# Nanobody edits against an HTH LysR-type domain-containing protein from Bacilli

Target sequence: MSLSKLEYFVSVAELSSFTQAAKRHYISQTAISQQIASLEKELSIKLFDRTVNPIKLTEAGAVFYKDVQAMLSQYQNAIKKRSISIKIKIAS

Starting nanobody, numbered sequentially along the chain: QVQLVETGGGLVQPGGSLRLSCTASGFPVSSYAVTWYRQAPGKQRELVAVIYSIDGSTNYTDSVRGRFTISRDNTKNMVYLQMNSLKPEDTAVYYCNVAALNSWGQGTQVTVSS

Backbone model:
Amino acid sequence: MSLSKLEYFVSVAELSSFTQAAKRHYISQTAISQQIASLEKELSIKLFDRTVNPIKLTEAGAVFYKDVQAMLSQYQNAIKKRSISIKIKIAS
Amino acid sequence: QVQLVETGGGLVQPGGSLRLSCTASGFPVSSYAVTWYRQAPGKQRELVAVIYSIDGSTNYTDSVRGRFTISRDNTKNMVYLQMNSLKPEDTAVYYCNVAALNSWGQGTQVTVSS
Repeated sequence: MSLSKLEYFVSVAELSSFTQAAKRHYISQTAISQQIASLEKELSIKLFDRTVNPIKLTEAGAVFYKDVQAMLSQYQNAIKKRSISIKIKIAS
Repeated sequence: QVQLVETGGGLVQPGGSLRLSCTASGFPVSSYAVTWYRQAPGKQRELVAVIYSIDGSTNYTDSVRGRFTISRDNTKNMVYLQMNSLKPEDTAVYYCNVAALNSWGQGTQVTVSS
């Protein structure tokens, strides 16, 4: 399970589009689609309903989105705290 | 209860400006990406602008880039679409949407006509 797969998942969920999420992450639509399919296989869950246009989260996908969004926010905060601490030490 | 309500549409001359508002209820707007879509008569609904949840970054479809600005006010739980330099091609019903919650507003009509 890579952080990149989770970031791709959040982007696809938020944009309802593999193509737009791929543009955001500077990868091909095929690559992001394969990464999401790999994530679904690892979890043994379908996260997206691909039978509708625009695509949407399944019920399980919506639950997973909420947890992943919270986790990624925490991770970004942790990185920012470390980066601020390093900058303060260098400037002193 | 999750709810989205769009306001601020109307009739405007070419070159004019409008600000659309999306009022969110039942969830904090800061925790989800919010997207503006539009649908012109006889056309499919298209993405216009997005403000992302985690980093607050924004993106726009090419036809509105530089003219439209999406923004968020977390204290009022609202998202805005500032539309400048409006063109007849911008005529559509505008919807705000939170895809992660399968939530749509009712839409607000924007008409750009002389």

All structures and outcomes below were computed by a predictive model, and none was confirmed by experiment.

## S53D and A100V

The first mutant paired S53D in CDR2 with A100V in CDR3 and was predicted to be highly deleterious. In the starting design, Ser53 hydrogen-bonded to the target's Glu14, and Ala100 lay against its Tyr65. The mutant could not be placed reliably. Aspartate might have repelled Glu14 and valine might have crowded Tyr65, but their effects could not be separated.

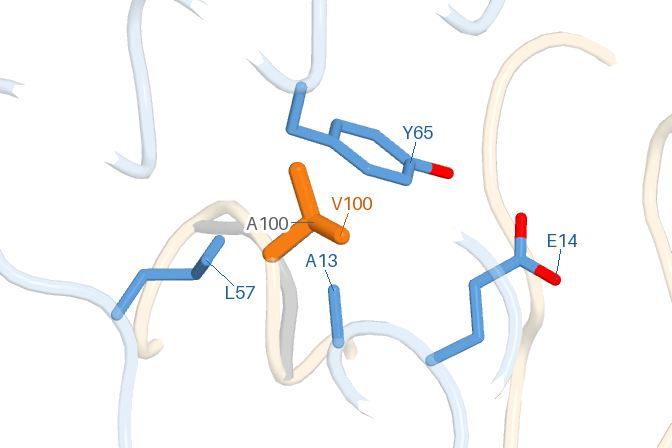
A100V overlaid on the earlier pose near Glu14 and Tyr65, with the old side chain gray, the new one orange and target residues blue. Dashes in these pictures mark polar contacts in a single prediction; a bond that most other predictions lack is treated as absent in the text.

## Y52F

With Y52F in CDR2, predicted affinity was higher, and this mutant became the incumbent. Phenylalanine rested against the target's Leu15 and Arg24, just as tyrosine had. An aromatic ring can cover both a leucine and the aliphatic stem of an arginine, but the unchanged contacts did not explain the gain.

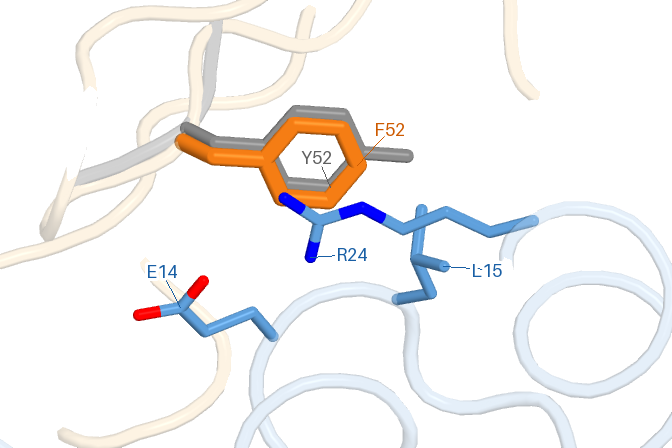
Y52F with target residues Glu14, Leu15 and Arg24.

## I54T

I54T in CDR2 was predicted to be very harmful. The incumbent's Ile54 leaned on Gln69 and Leu72 of a target helix, whereas the mutant had no dependable binding mode. Smaller, more polar threonine probably covered the leucine poorly.

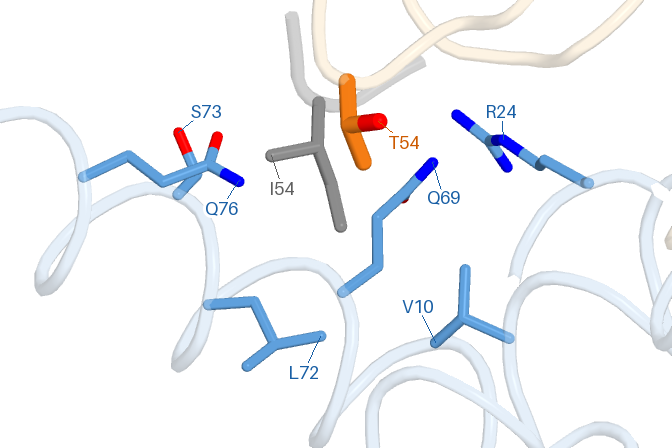
I54T with target residues including Gln69, Leu72 and Gln76.

## D55Y

D55Y in CDR2 made the nanobody less likely to bind, by the model. Asp55 had formed a salt bridge with the target's Arg24, while tyrosine lay against Gln76 instead. The new packing apparently did not make up for the lost charge pair.

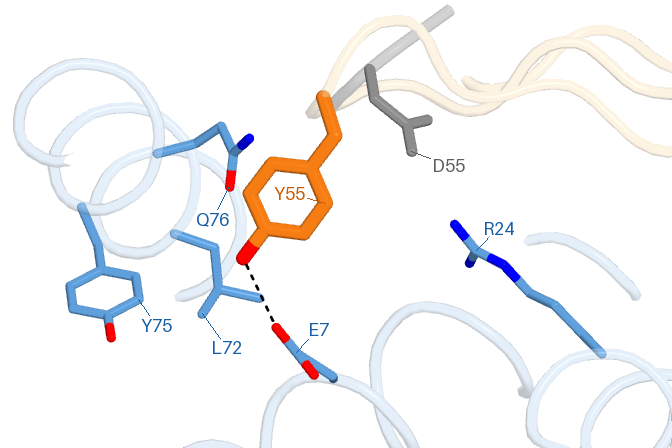
D55Y with target residues including Arg24 and Gln76.

## A33S

Predicted affinity was much lower with A33S in CDR1. Ala33 had sat against the target's Glu14, and the serine mutant yielded no trustworthy complex. Although serine can hydrogen-bond to glutamate, this spot may have had no room for an extra hydroxyl.

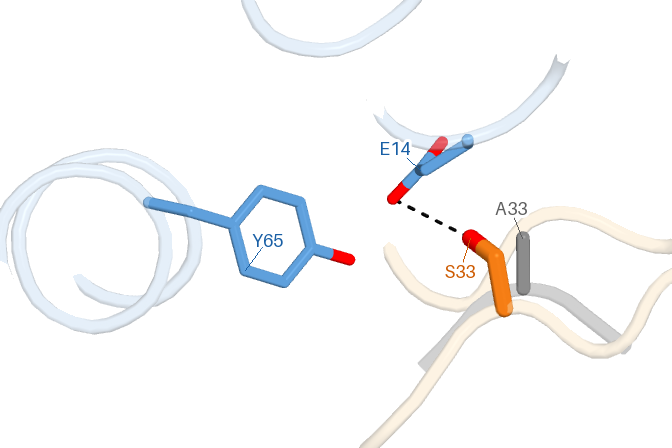
A33S with target residues Glu14 and Tyr65.

## S53T

The CDR2 edit S53T was predicted to be strongly deleterious. The incumbent's Ser53 hydrogen-bonded to the target's Glu14 and touched Gln69. Threonine retained a hydroxyl, yet the model could not settle on a pose, suggesting that one added methyl group was too much for the site.

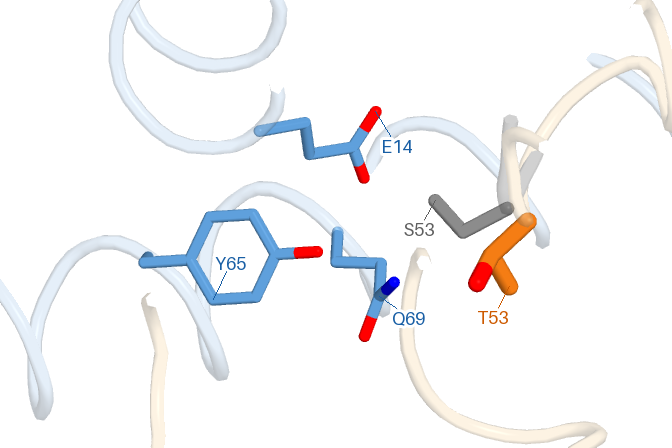
S53T with target residues Glu14, Tyr65 and Gln69.

## S53Q

S53Q left the nanobody far less likely to bind, by the model, and its placement was again uncertain. Glutamine can donate hydrogen bonds, but it was probably too long for the space serine occupied between the target's Glu14 and Gln69.

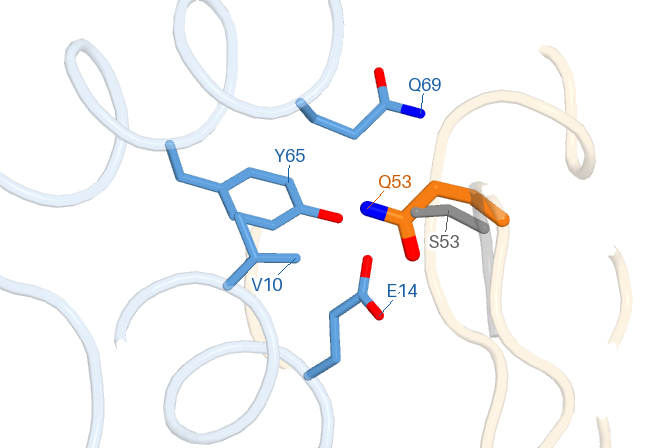
S53Q overlaid on the earlier pose near target residues Glu14 and Gln69.

## N102V

For N102V in CDR3, predicted affinity was far lower. Asn102 only grazed Lys56 in a target loop, so its contacts did not explain why the mutant lacked a reliable pose. Branched, nonpolar valine may have altered the shape of the short CDR3.

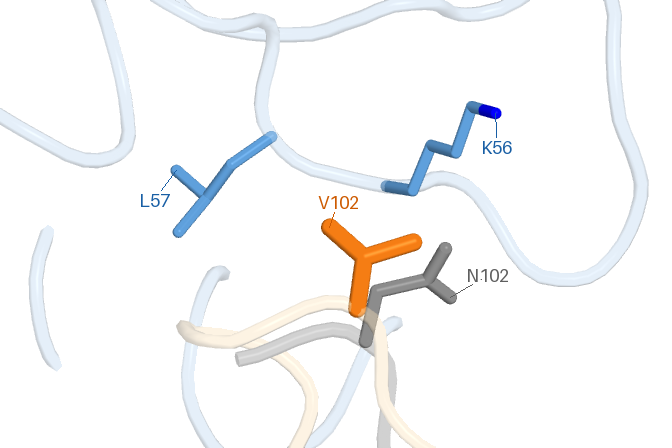
N102V with target residues Lys56 and Leu57.

## Y32D

Y32D in CDR1 was predicted to be severely harmful. The nanobody's Tyr32 had packed against the target's Tyr65, and with aspartate no credible complex emerged. A short, charged side chain was presumably a poor substitute for a broad ring beside an aromatic partner.

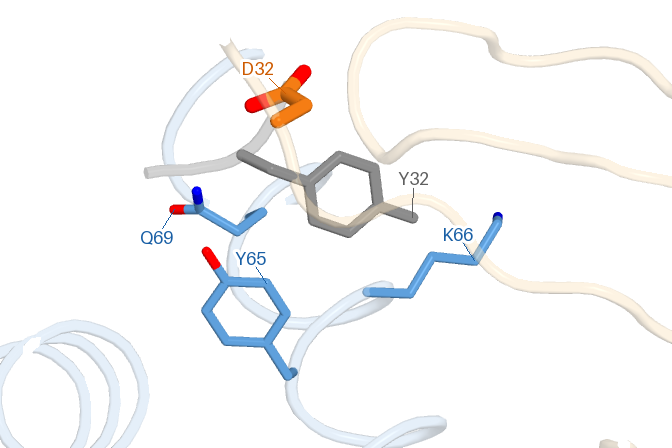
Y32D with target residues Tyr65, Lys66 and Gln69.

## Y32F

Y32F, at the same CDR1 position, gave lower predicted affinity. Phenylalanine kept the contact with the target's Tyr65, and the loss was smaller than with aspartate. This suggested that the ring did much of the work and the hydroxyl added something, although the contacts did not show what.

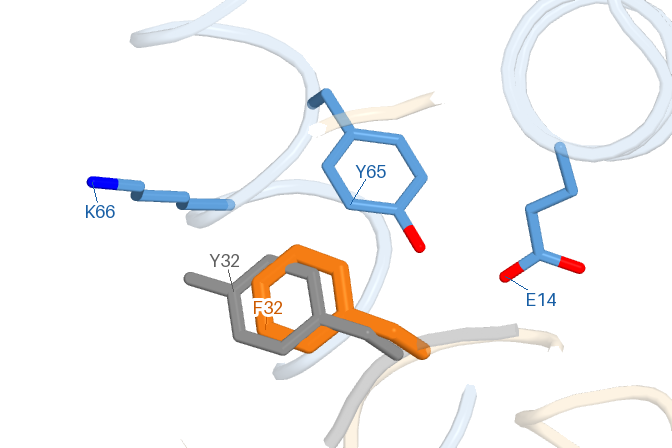
Y32F with target residues Glu14, Tyr65 and Lys66.

## S53W and D55E

Together, the CDR2 edits S53W and D55E were predicted to be highly deleterious. The incumbent used Ser53 to engage the target's Glu14 and Gln69, and Asp55 to pair with Arg24. The mutant could not be positioned with confidence. Glutamate preserved the charge, and bulky tryptophan was the likelier culprit given the earlier results at 53, but neither edit was tested alone.

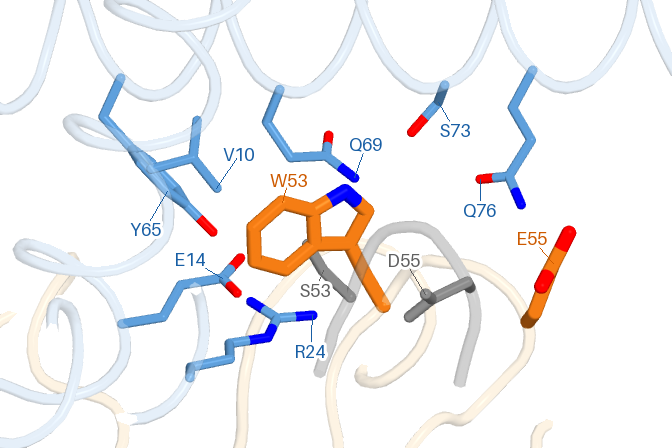
S53W and D55E overlaid on the earlier pose near target residues Glu14, Arg24 and Gln69.

## I54L

The mutant carrying I54L in CDR2 was less likely to bind, by the model. Leucine kept isoleucine's contacts with the target's Gln69 and Leu72 and also reached Ser73, but the neighbouring nanobody residue Ser53 lost touch with Gln69. Hydrophobic character seemed to preserve the pose, while the different branching may have nudged the loop.

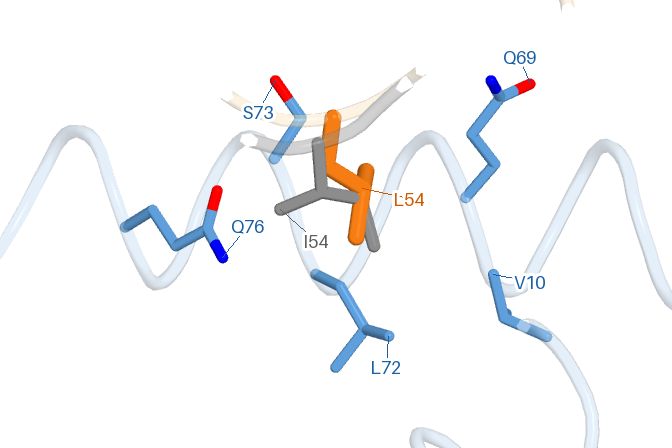
I54L with target residues including Gln69, Leu72 and Ser73.

## F52K

Predicted affinity fell sharply with F52K in CDR2. Phe52 had covered the target's Leu15 and Arg24, and the lysine mutant had no convincing pose. The edit removed the ring and brought a positive charge near the arginine, both plausibly unfavourable.

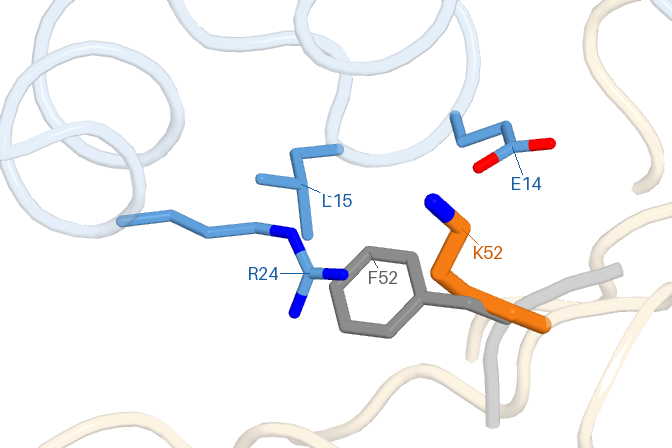
F52K with target residues Glu14, Leu15 and Arg24.

## A33N and N102D

Combining A33N in CDR1 with N102D in CDR3 was predicted to be very harmful. Before the edits, Ala33 met the target's Glu14 and Asn102 brushed Lys56. Afterwards, the binding mode was unresolved. Asparagine may have crowded Glu14, and aspartate might have attracted Lys56, but their separate effects remained unknown.

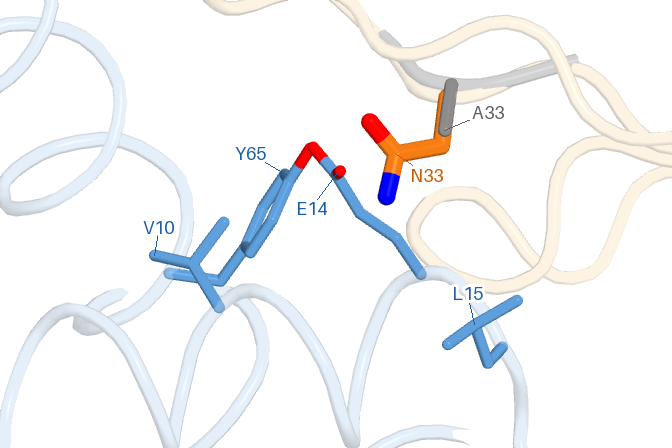
A33N overlaid on the earlier pose near target residues Glu14, Leu15 and Tyr65.

## F52M

F52M in CDR2 was predicted to be deleterious. Methionine retained the contacts with the target's Leu15 and Arg24 and added Glu14. Elsewhere, the nanobody's Tyr37 met the target's Pro54, its Asn59 met Leu15, and its Ser53 backbone hydrogen-bonded to Glu14. Despite these additions, a flexible chain apparently suited the site less well than a flat ring.

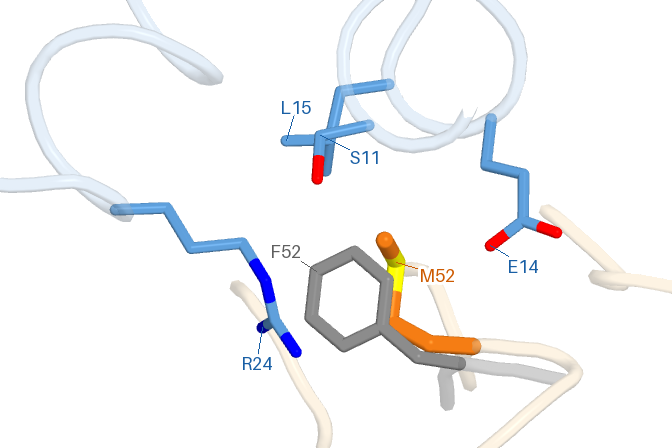
F52M with target residues including Glu14, Leu15 and Arg24.

## S57D

S57D in CDR2 made the nanobody more likely to bind, by the model, and joined Y52F in the new incumbent. Ser57 had made only glancing contact with the target's Arg24, whereas aspartate formed a salt bridge with it. Turning a marginal contact into a charge pair was the likely source of the gain.

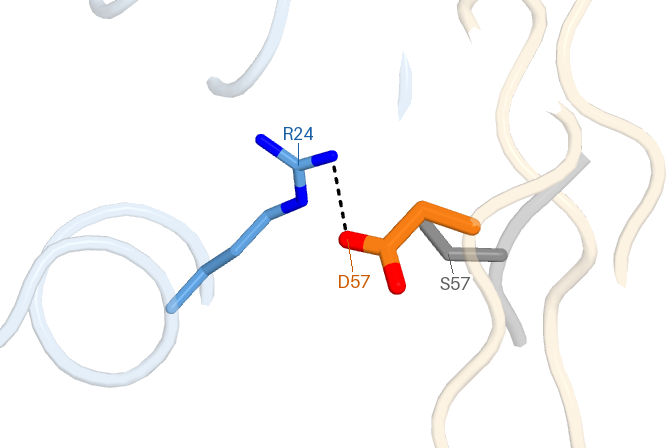
S57D with target residue Arg24.

## S31G and F52Y

With S31G in CDR1 and F52Y in CDR2, predicted affinity was higher, and this mutant became the incumbent, retaining Asp57. Gly31 kept the backbone hydrogen bond that serine had made to the target's Tyr65. The restored Tyr52 lay against Leu15 and Arg24 as phenylalanine had, and the nanobody's Ile54 gained a contact with Ser73. Glycine may have let CDR1 settle more comfortably, but neither edit was isolated in this background, so the gain belonged to the pair.

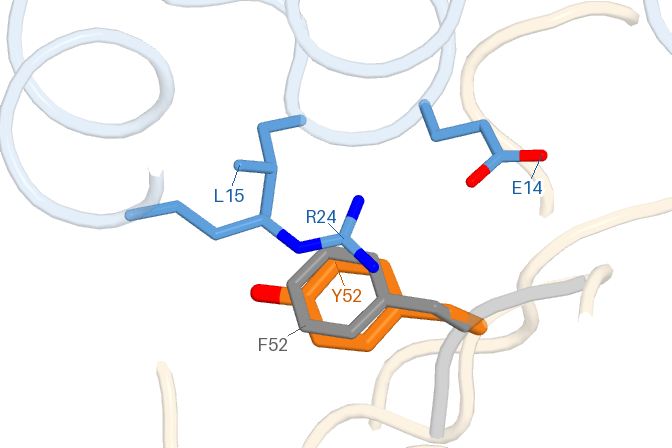
F52Y with target residues Glu14, Leu15 and Arg24.

## A100G

A100G in CDR3 was predicted to be strongly deleterious. Ala100 had rested on the target's Tyr65, and without its methyl group the model found no reliable pose. Lost packing on the ring or a looser loop could have been responsible.

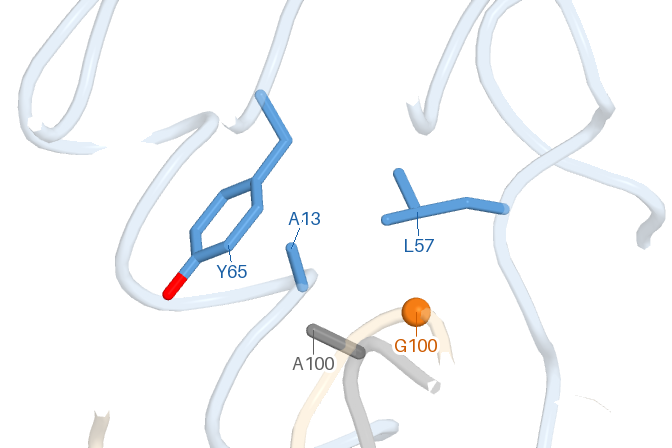
A100G with target residues Ala13, Leu57 and Tyr65.

## A33G

A33G in CDR1 was predicted to be neutral, and the incumbent was kept. Alanine's packing against the target's Glu14 gave way to a backbone hydrogen bond from glycine, and the nanobody's Ser53 backbone also bonded to Glu14. These bonds may have offset the missing methyl. Alongside A33S and A33N, the result suggested a site that tolerated shrinking but not growth.

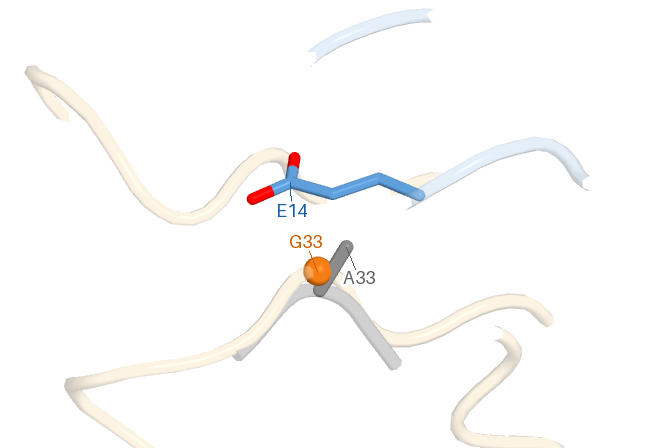
A33G with target residue Glu14.

## Final design

The best design overall was the incumbent produced by S31G and F52Y: QVQLVETGGGLVQPGGSLRLSCTASGFPVSGYAVTWYRQAPGKQRELVAVIYSIDGDTNYTDSVRGRFTISRDNTKNMVYLQMNSLKPEDTAVYYCNVAALNSWGQGTQVTVSS

Because position 52 had returned to tyrosine, it differed from the start only by S31G and S57D. Its predicted affinity was much higher, and its interface was modelled with confidence. In this complex, Asp57 paired with the target's Arg24, while Asp55, originally that arginine's partner, formed a salt bridge with Lys80 and touched Gln76.

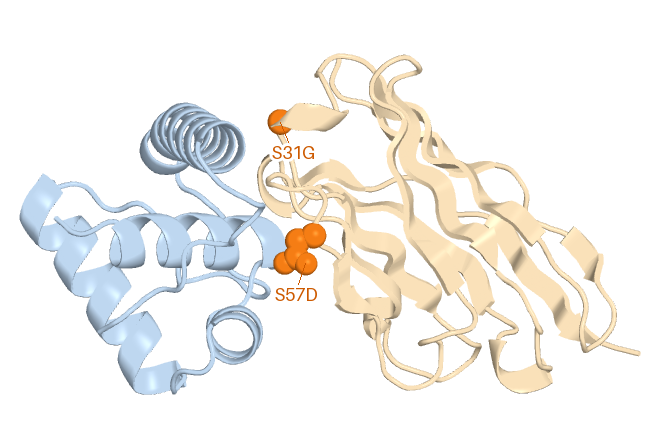
The final complex, with the target pale blue, the nanobody pale orange and side chains that differ from the start as orange spheres.

## What the predictions favoured

Around the target's Glu14, the predictions favoured small nanobody residues: serine at 53 for its hydrogen bond, and alanine or glycine at 33. Ala99 also touched Glu14 but was never varied. The target's Tyr65 was best served by tyrosine at 32, alanine at 100 and a backbone hydrogen bond from position 31, where the final design had glycine.

In CDR2, the model preferred an aromatic ring at 52 over the target's Leu15 and Arg24, with no firm choice between phenylalanine and tyrosine. It also favoured isoleucine at 54 against Leu72, and aspartates at 55 and 57 facing the basic residues Lys80 and Arg24.

The changes to avoid, by these predictions, were larger side chains at 33 or 53, loss of the ring at 32 or 52, a polar residue at 54, loss of the charge at 55 and glycine at 100. Asn102 was also best left alone despite its faint contact. Extra contacts did not by themselves raise predicted affinity, as I54L and F52M showed.